# Side-chain requirements of a nanobody against elongation factor Tu

The site addressed on Amycolatopsis elongation factor Tu posed a mixed chemical problem. Its strands and loops placed nonpolar side chains among glutamates and arginines, so a binder had to cover hydrophobic surface without burying unpaired charges. All structures and binding changes described here were computed, not measured.

Target sequence (possibly a single domain): MSLFSRRPAETPSGPFRFRISEIYQIPTRGIVVTGTVTDGTVQVGANAVVQLPGGARQVVVTRIETARRKRQSAEAGAEAGLYLSGLSTDDIPTVPGGDGQQQANNALSGVEVTSA

Starting nanobody: QVQLVESGGGLVQPGGSLRLSCAASGFTFSNIAMNWVRQPPGKGLEWVSGIQASGVFMTYADSVEGRFTIIRDNDKKMVYLQMTSLKTEDTAVYYCAKDKGGKIPIIGSVSAVDSEGQGTQVTVSS

Co-folded model of the target and the binder:
């Protein structure tokens, strides 16, 4: 029996829930939502859903950062940044900023990202 | 009038440490993501690090991850860059930059930030 199991990163594990606090754009990496994993474990490559005002949006978690470092996963209780492909800046509502400009950094506060 | 005043640069040997400071005024500092960018000799600007308005999330260019730490103090309207394990490649003028605003705050882009100050020179040389 081979002990060399293939653990392809293509198979994201189990259910998770993540609650959004803020949203940012990092041009070379995409849109990142920051917040807390509230249930389960999210892994890089996970298919997920964001419940936007315009309807549910399917996304992929392309990168995870915790404790200022790139990670393969984040467990419940972790504060993390999840980089999501499948979102556009046009999908995000705006609020007035303190300098009179429209900003959306907390427009999705409380919105969940959940496993698909 | 937005003002960003950088300080704390200097000459250090490889492996050394420095802490850069940025004093900000003229805008609602606590609502704005902040960044450090740098310009190495003979090169264009490159992004170093950014921190969200609340200070909870920060991220780094791959070349400085693990060596640099960005910190903000919203009460004092200060941003810091703690640099350790400095390399000759870190030699540059460093600028503090605020996010330009817009729909979603941008971290990690030199074209989407405002650098207003004269910067502070960091030279890493043996």
């Amino acid at each position: 029996m081979s002990l060399f199991s293939r653990r392809p990163a293509e198979t994201p594990s189990g259910p998770f829930r993540f609650r959004i606090s803020e949203i940012y754009q990092i041009p070379t990496r995409g849109i990142v939502v920051t917040g807390t994993v509230t249930d389960g474990t999210v892994q890089v490559g996970a298919n997920a859903v964001v419940q936007l005002p315009g309807g549910a949006r399917q996304v992929v978690v392309t990168r995870i950062e915790t404790a200022r470092r790139k990670r393969q996963s984040a467990e419940a209780g972790a504060e993390a940044g999840l980089y999501l492909s499948g979102l556009s800046t046009d999908d995000i509502p705006t609020v007035p900023g303190g300098d009179g400009q429209q900003q959306a950094n907390n427009a999705l506060s409380g919105v969940e990202v959940t496993s698909a | 009038q937005v003002q960003l005043v950088e300080s704390g640069g200097g000459l250090v040997q490889p492996g050394g440490s420095l802490r850069l400071s940025c004093a900000a005024s003229g805008f609602t500092f606590s609502n704005i993501a902040m960044n450090w960018v740098r310009q190495p000799p003979g090169k264009g600007l490159e992004w170093v690090s950014g921190i969200q308005a609340s200070g909870v999330f920060m991220t780094y260019a791959d070349s400085v991850e693990g060596r640099f730490t960005i910190i903000r103090d919203n009460d004092k309207k200060m941003v810091y860059l703690q640099m350790t394990s400095l390399k000759t490649e870190d030699t540059a003028v460093y600028y503090c930059a605020k996010d330009k605003g817009g729909k979603i705050p941008i971290i990690g882009s030199v074209s989407a930030v405002d650098s207003e100050g004269q910067g502070t020179q960091v030279t890493v040389s043996s």

Residues were numbered sequentially along each chain, not by an antibody scheme. All mutations were in the binder, and each trial was compared with the current lead, initially the starting nanobody.

## Trial 1: I104→P

I104, in CDR3, rested against target I23, Y24, T89 and I92. Taken on its own, I104→P appeared binding-neutral in the prediction. Proline lost target T89 but reached target Q25, adding a backbone hydrogen bond, which suggested that isoleucine was replaceable here. The mutation was not retained.

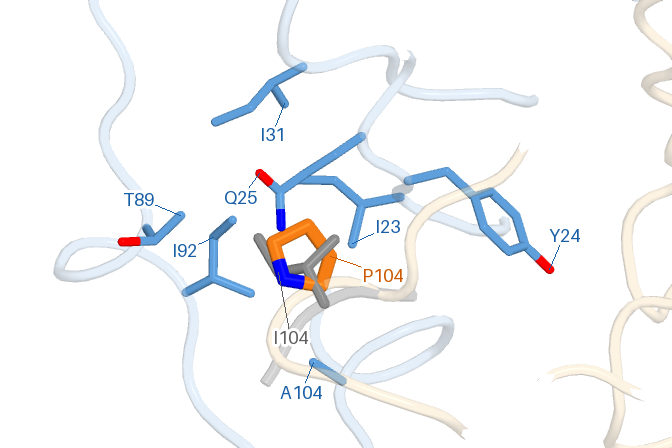
I104→P near target I23, Y24, Q25, T89 and I92, with the old side chain gray, the new one orange and target residues blue. In every panel, a dashed line is a polar contact in that particular model; the description keeps to bonds found in a majority of the models.

## Trial 2: S54→R, F57→T, I104→S

In CDR2, S54 grazed target E22, and F57 covered target V32, T34, E65 and G81. I104 lay against the patch around target I23. With these mutations, the binder was predicted to bind far worse, and they were dropped. No reliable pose emerged. Removing two hydrophobic side chains was a plausible cause, although no single mutation could be blamed.

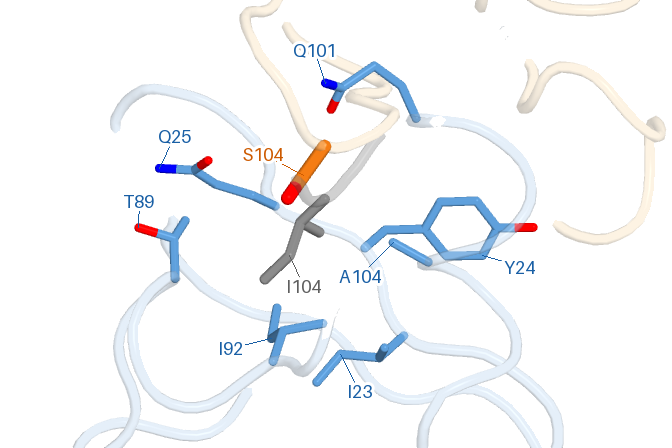
I104→S near target I23, Y24, T89 and I92.

## Trial 3: A53→Y, M58→Y, G102→T, I106→G

The A53 backbone hydrogen-bonded to target Y24, M58 leaned on target R68, G102 skimmed target Q102–A104, and I106 contacted target Q25 and P27. With all four mutations, the binder was expected to bind much as before. Y58 hydrogen-bonded to target R68, whereas positions 53 and 106 largely disengaged and binder P105 lost its backbone bond to target Q25. Gains and losses may have cancelled, and the current lead stood.

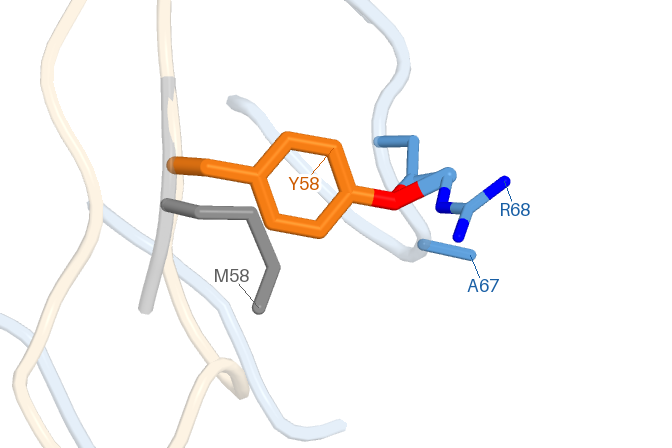
M58→Y beside target A67 and R68.

## Trial 4: V56→A

V56, in CDR2, only brushed target E79. The takeaway for V56→A was that predicted binding held steady. Alanine made the same marginal contact, so the valine methyl groups probably contributed little. The mutation was set aside.

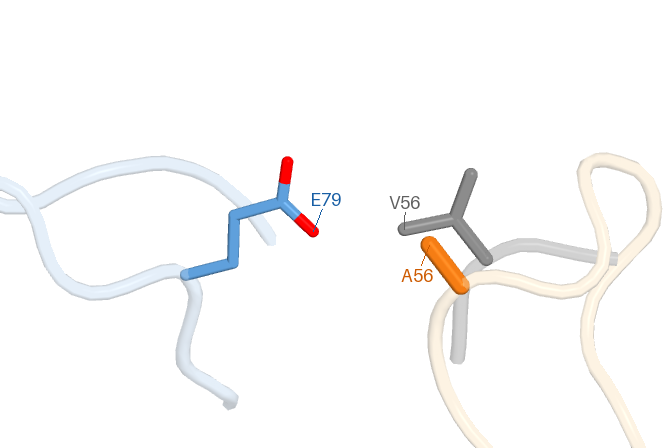
V56→A beside target E79.

## Trial 5: G102→S

G102, in CDR3, lay at the fringe of target Q102, Q103 and A104. By itself, G102→S appeared neutral for modelled binding and was not kept. Serine met target Q102 and Q103 only lightly, its hydroxyl apparently finding no partner.

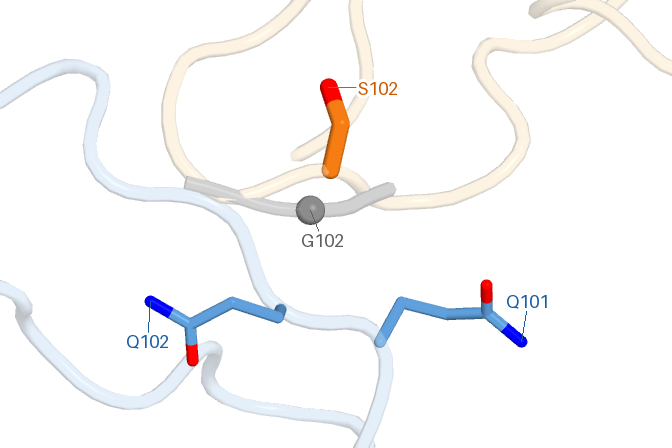
G102→S near target Q101 and Q102.

## Trial 6: M58→A

M58, at the end of CDR2, lay against R68 in a target loop. When M58→A was made, the binder was predicted to bind better, and this variant became the current lead. Alanine kept that contact, while the backbones of binder G55 and I70 gained hydrogen bonds to the same arginine. The shorter side chain may have given its guanidinium group room to approach.

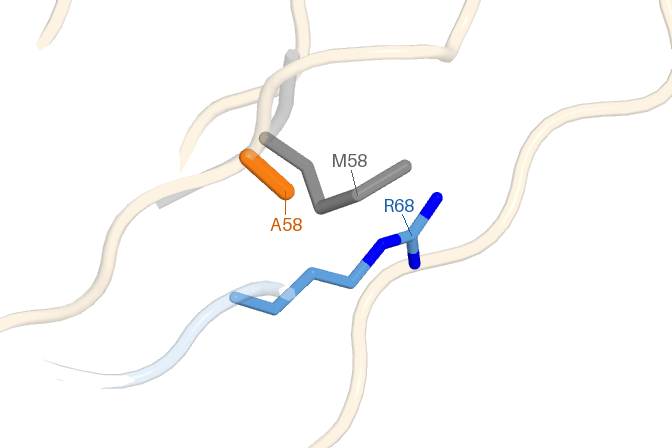
M58→A beside target R68.

## Trial 7: I51→V, F57→D, G108→T

I51 and G108 made glancing contacts with target R68 and P27, respectively, while F57 lay across target V32, T34, E65, G81 and Y83. With these mutations, the binder was expected to bind far less avidly, and none was kept. The complex could not be modelled confidently. Replacing an aromatic ring with a carboxylate beside target E65 was the likeliest cause, although it was not tested alone.

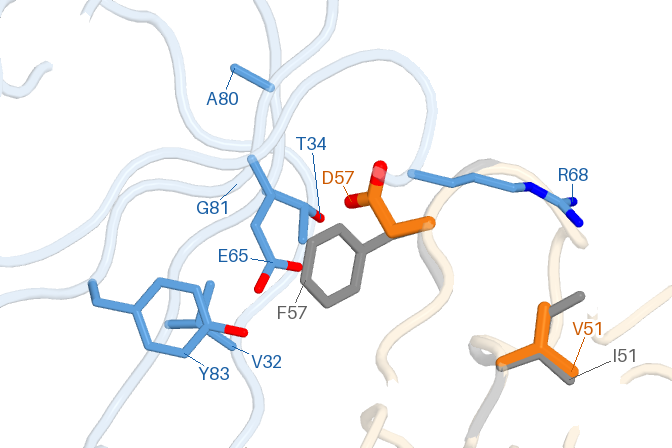
F57→D and I51→V, laid onto the earlier design's pose, near target V32, T34, E65, R68 and Y83.

## Trial 8: I32→Y

I32, in CDR1, scarcely reached target Q103. For I32→Y, computed binding held steady, leaving the current lead in place. Tyrosine hydrogen-bonded to target D99, but the bonds from binder G55 and I70 to target R68 disappeared, possibly offsetting the gain.

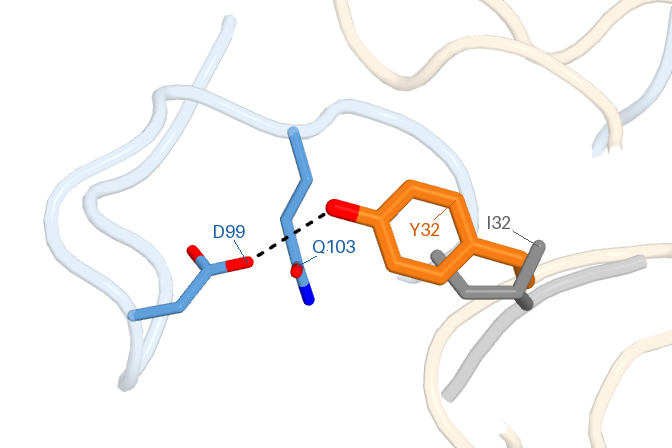
I32→Y near target D99 and Q103.

## Trial 9: T28→N

T28, also in CDR1, had no persistent contact with the target. Taken alone, T28→N appeared binding-neutral in the model and was not adopted. Asparagine was equally unengaged, consistent with a position outside the interface.

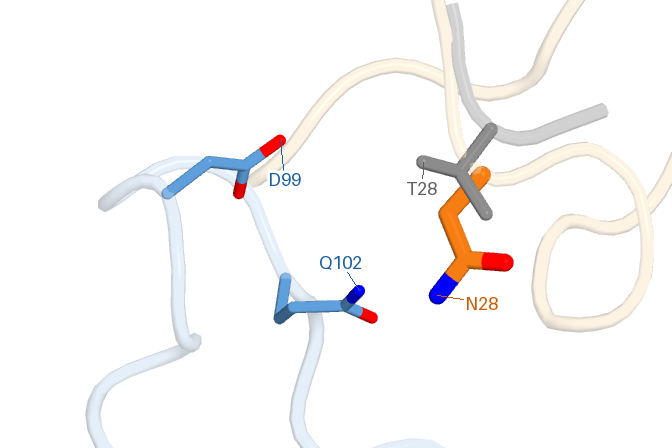
T28→N with target D99 and Q102.

## Trial 10: A33→Y, Q52→Y, I106→W

A33 and Q52 both abutted target Y24, Q52 also hydrogen-bonded to target E22, and I106 rested on target P27. Once these mutations were made, the binder was predicted to bind far worse, and they were discarded. No dependable pose was obtained. Three large aromatic side chains may have overcrowded the surface around target Y24, but their effects could not be separated.

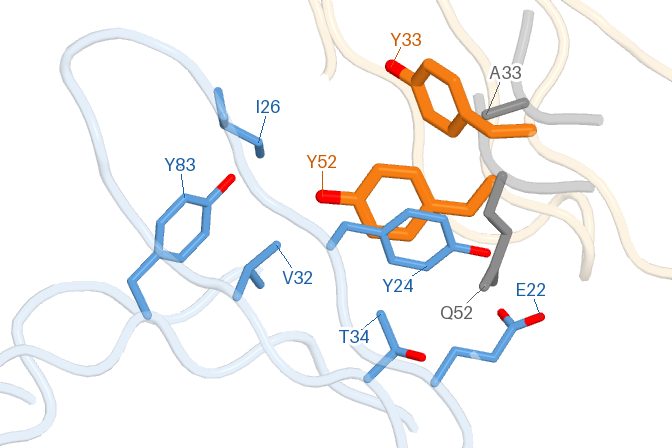
Q52→Y and A33→Y near target E22, Y24, I26 and T34.

## Trial 11: G108→I

G108, in CDR3, was just within reach of target P27. With G108→I, the binder was expected to bind about as before, and glycine was retained. Isoleucine stayed peripheral, and binder W47 replaced I106 against target P27, so the added bulk probably buried little new surface.

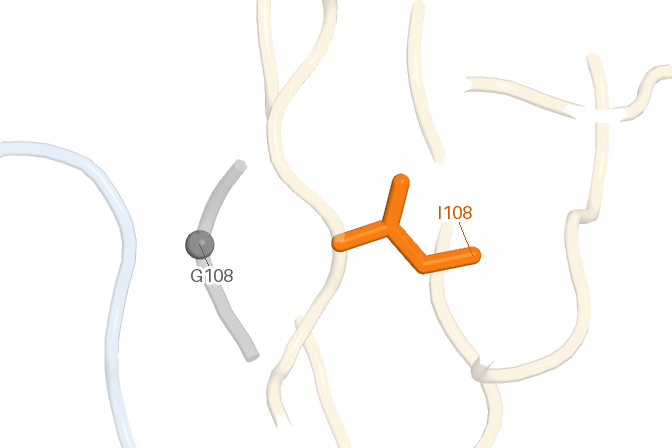
G108→I, with the old binder laid onto the new pose and no target residue close enough to be drawn.

## Trial 12: A53→R, I107→L, S109→A

A53 bonded to target Y24 through its backbone, I107 touched that tyrosine and paired with the backbone of target Q25, and S109 had no stable contact. The takeaway for this set was that predicted binding improved, giving a new current lead. R53 formed a salt bridge with target E22, L107 kept its predecessor's contacts and added target I26, and A109 grazed target P27. Charge pairing or extra packing could have helped, but no mutation was isolated.

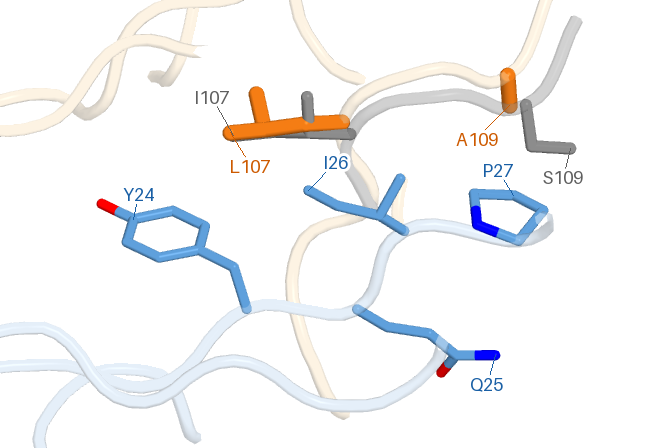
I107→L and S109→A along target Y24, Q25, I26 and P27.

## Trial 13: I32→Y, Q52→A, R53→A, L107→I

I32 lacked a steady partner, Q52 engaged target E22 and Y24, R53 paired with target E22, and L107 lay along target Y24–I26. Taken together, the mutations, two of them reversions, appeared to favor binding in the model and were carried forward.

Y32 contacted and hydrogen-bonded to target D99, binder A52 and A33 met target Y24, and I107 kept the backbone pairing. The salt bridge to target E22 gave way to hydrogen bonds from binder S54 and the A53 backbone. Smaller side chains may have let CDR2 settle closer, although individual contributions remained unresolved.

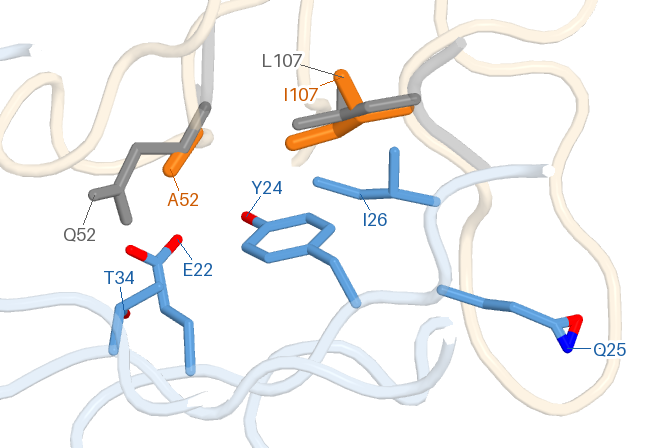
L107→I and Q52→A near target E22, Y24, Q25, I26 and T34.

## Trial 14: I104→H

In the current lead, I104 nestled among target I23, Y24, Q25, I31, T89 and I92. When I104→H was made, the binder was predicted to bind better, and histidine was kept. It only brushed target T89, so its own contacts did not explain the result. New backbone hydrogen bonds, from binder N31 to target N105 and from binder G102 to target A104, suggested a favorable loop adjustment, despite a lost salt bridge between binder K103 and target D90.

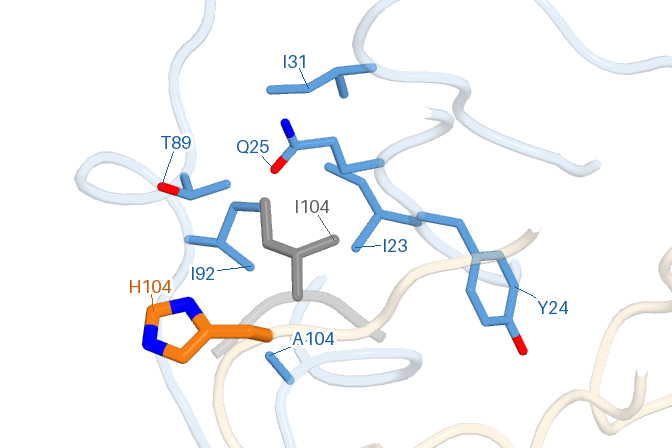
I104→H near target I23, Y24, I31, T89 and I92.

## Trial 15: A53→R, G102→P, P105→G, I106→T

Backbone bonds joined A53 to target E22 and Y24, G102 to target A104, and P105 to target Q25. P105 also pressed against target Y24, A104 and N105, and I106 against target Q25 and P27. With these mutations, the binder was expected to bind far less avidly, and the current lead stood.

R53 regained its salt bridge to target E22 and P102 reached target Q103, but G105 kept only its backbone bond and T106 lost target Q25. Binder N31 and S54 also lost hydrogen bonds. Giving up proline's packing and rigidity at position 105 may have contributed.

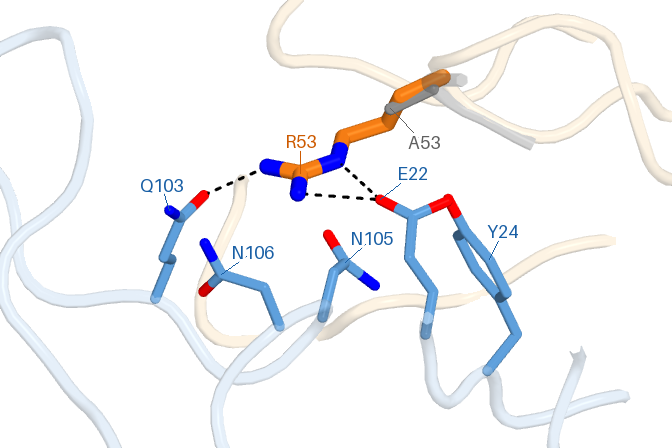
A53→R near target E22, Y24, Q103 and N105.

## Trial 16: S54→D

S54 hydrogen-bonded to target E22. For S54→D, predicted binding held steady, and serine was retained. Aspartate bonded to target S21 and, through its backbone, to target E22, but repulsion between the neighboring carboxylates probably offset these interactions.

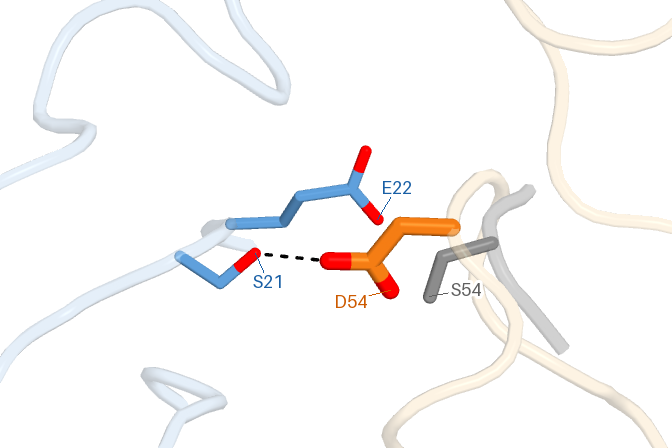
S54→D beside target S21 and E22.

## Final design and interface preferences

The best design came from trial 14 and carried I32→Y, Q52→A, M58→A, I104→H and S109→A. Its interface was modelled confidently, and it was predicted to bind far better than the starting nanobody.

Final sequence: QVQLVESGGGLVQPGGSLRLSCAASGFTFSNYAMNWVRQPPGKGLEWVSGIAASGVFATYADSVEGRFTIIRDNDKKMVYLQMTSLKTEDTAVYYCAKDKGGKHPIIGAVSAVDSEGQGTQVTVSS

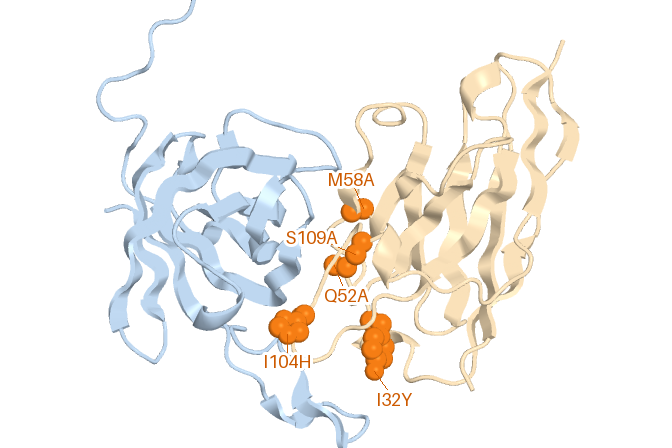
The final complex, with the target pale blue, the binder pale orange and side chains that differ from the start as orange spheres.

The predictions favored a binder that laid aromatic F57 across target V32 and T34, and ran the nonpolar P105–I107 segment along target Y24–P27, pairing backbones at target Q25. Polar residues surrounded this core: binder T59, Y60 and D62 engaged target R29, binder S54 met target E22, and binder Y32 reached target D99, although that tyrosine was neutral when introduced alone.

Alanine at binder position 58 and histidine at 104 were each favored individually, whereas small side chains at 52 and 53 were supported only in combination. The substitutions tried singly at 28, 56, 102 and 108 mattered little. The predictions disfavored combinations that made position 57 small and polar, crowded target Y24 with aromatic rings, or stripped the packing from binder P105.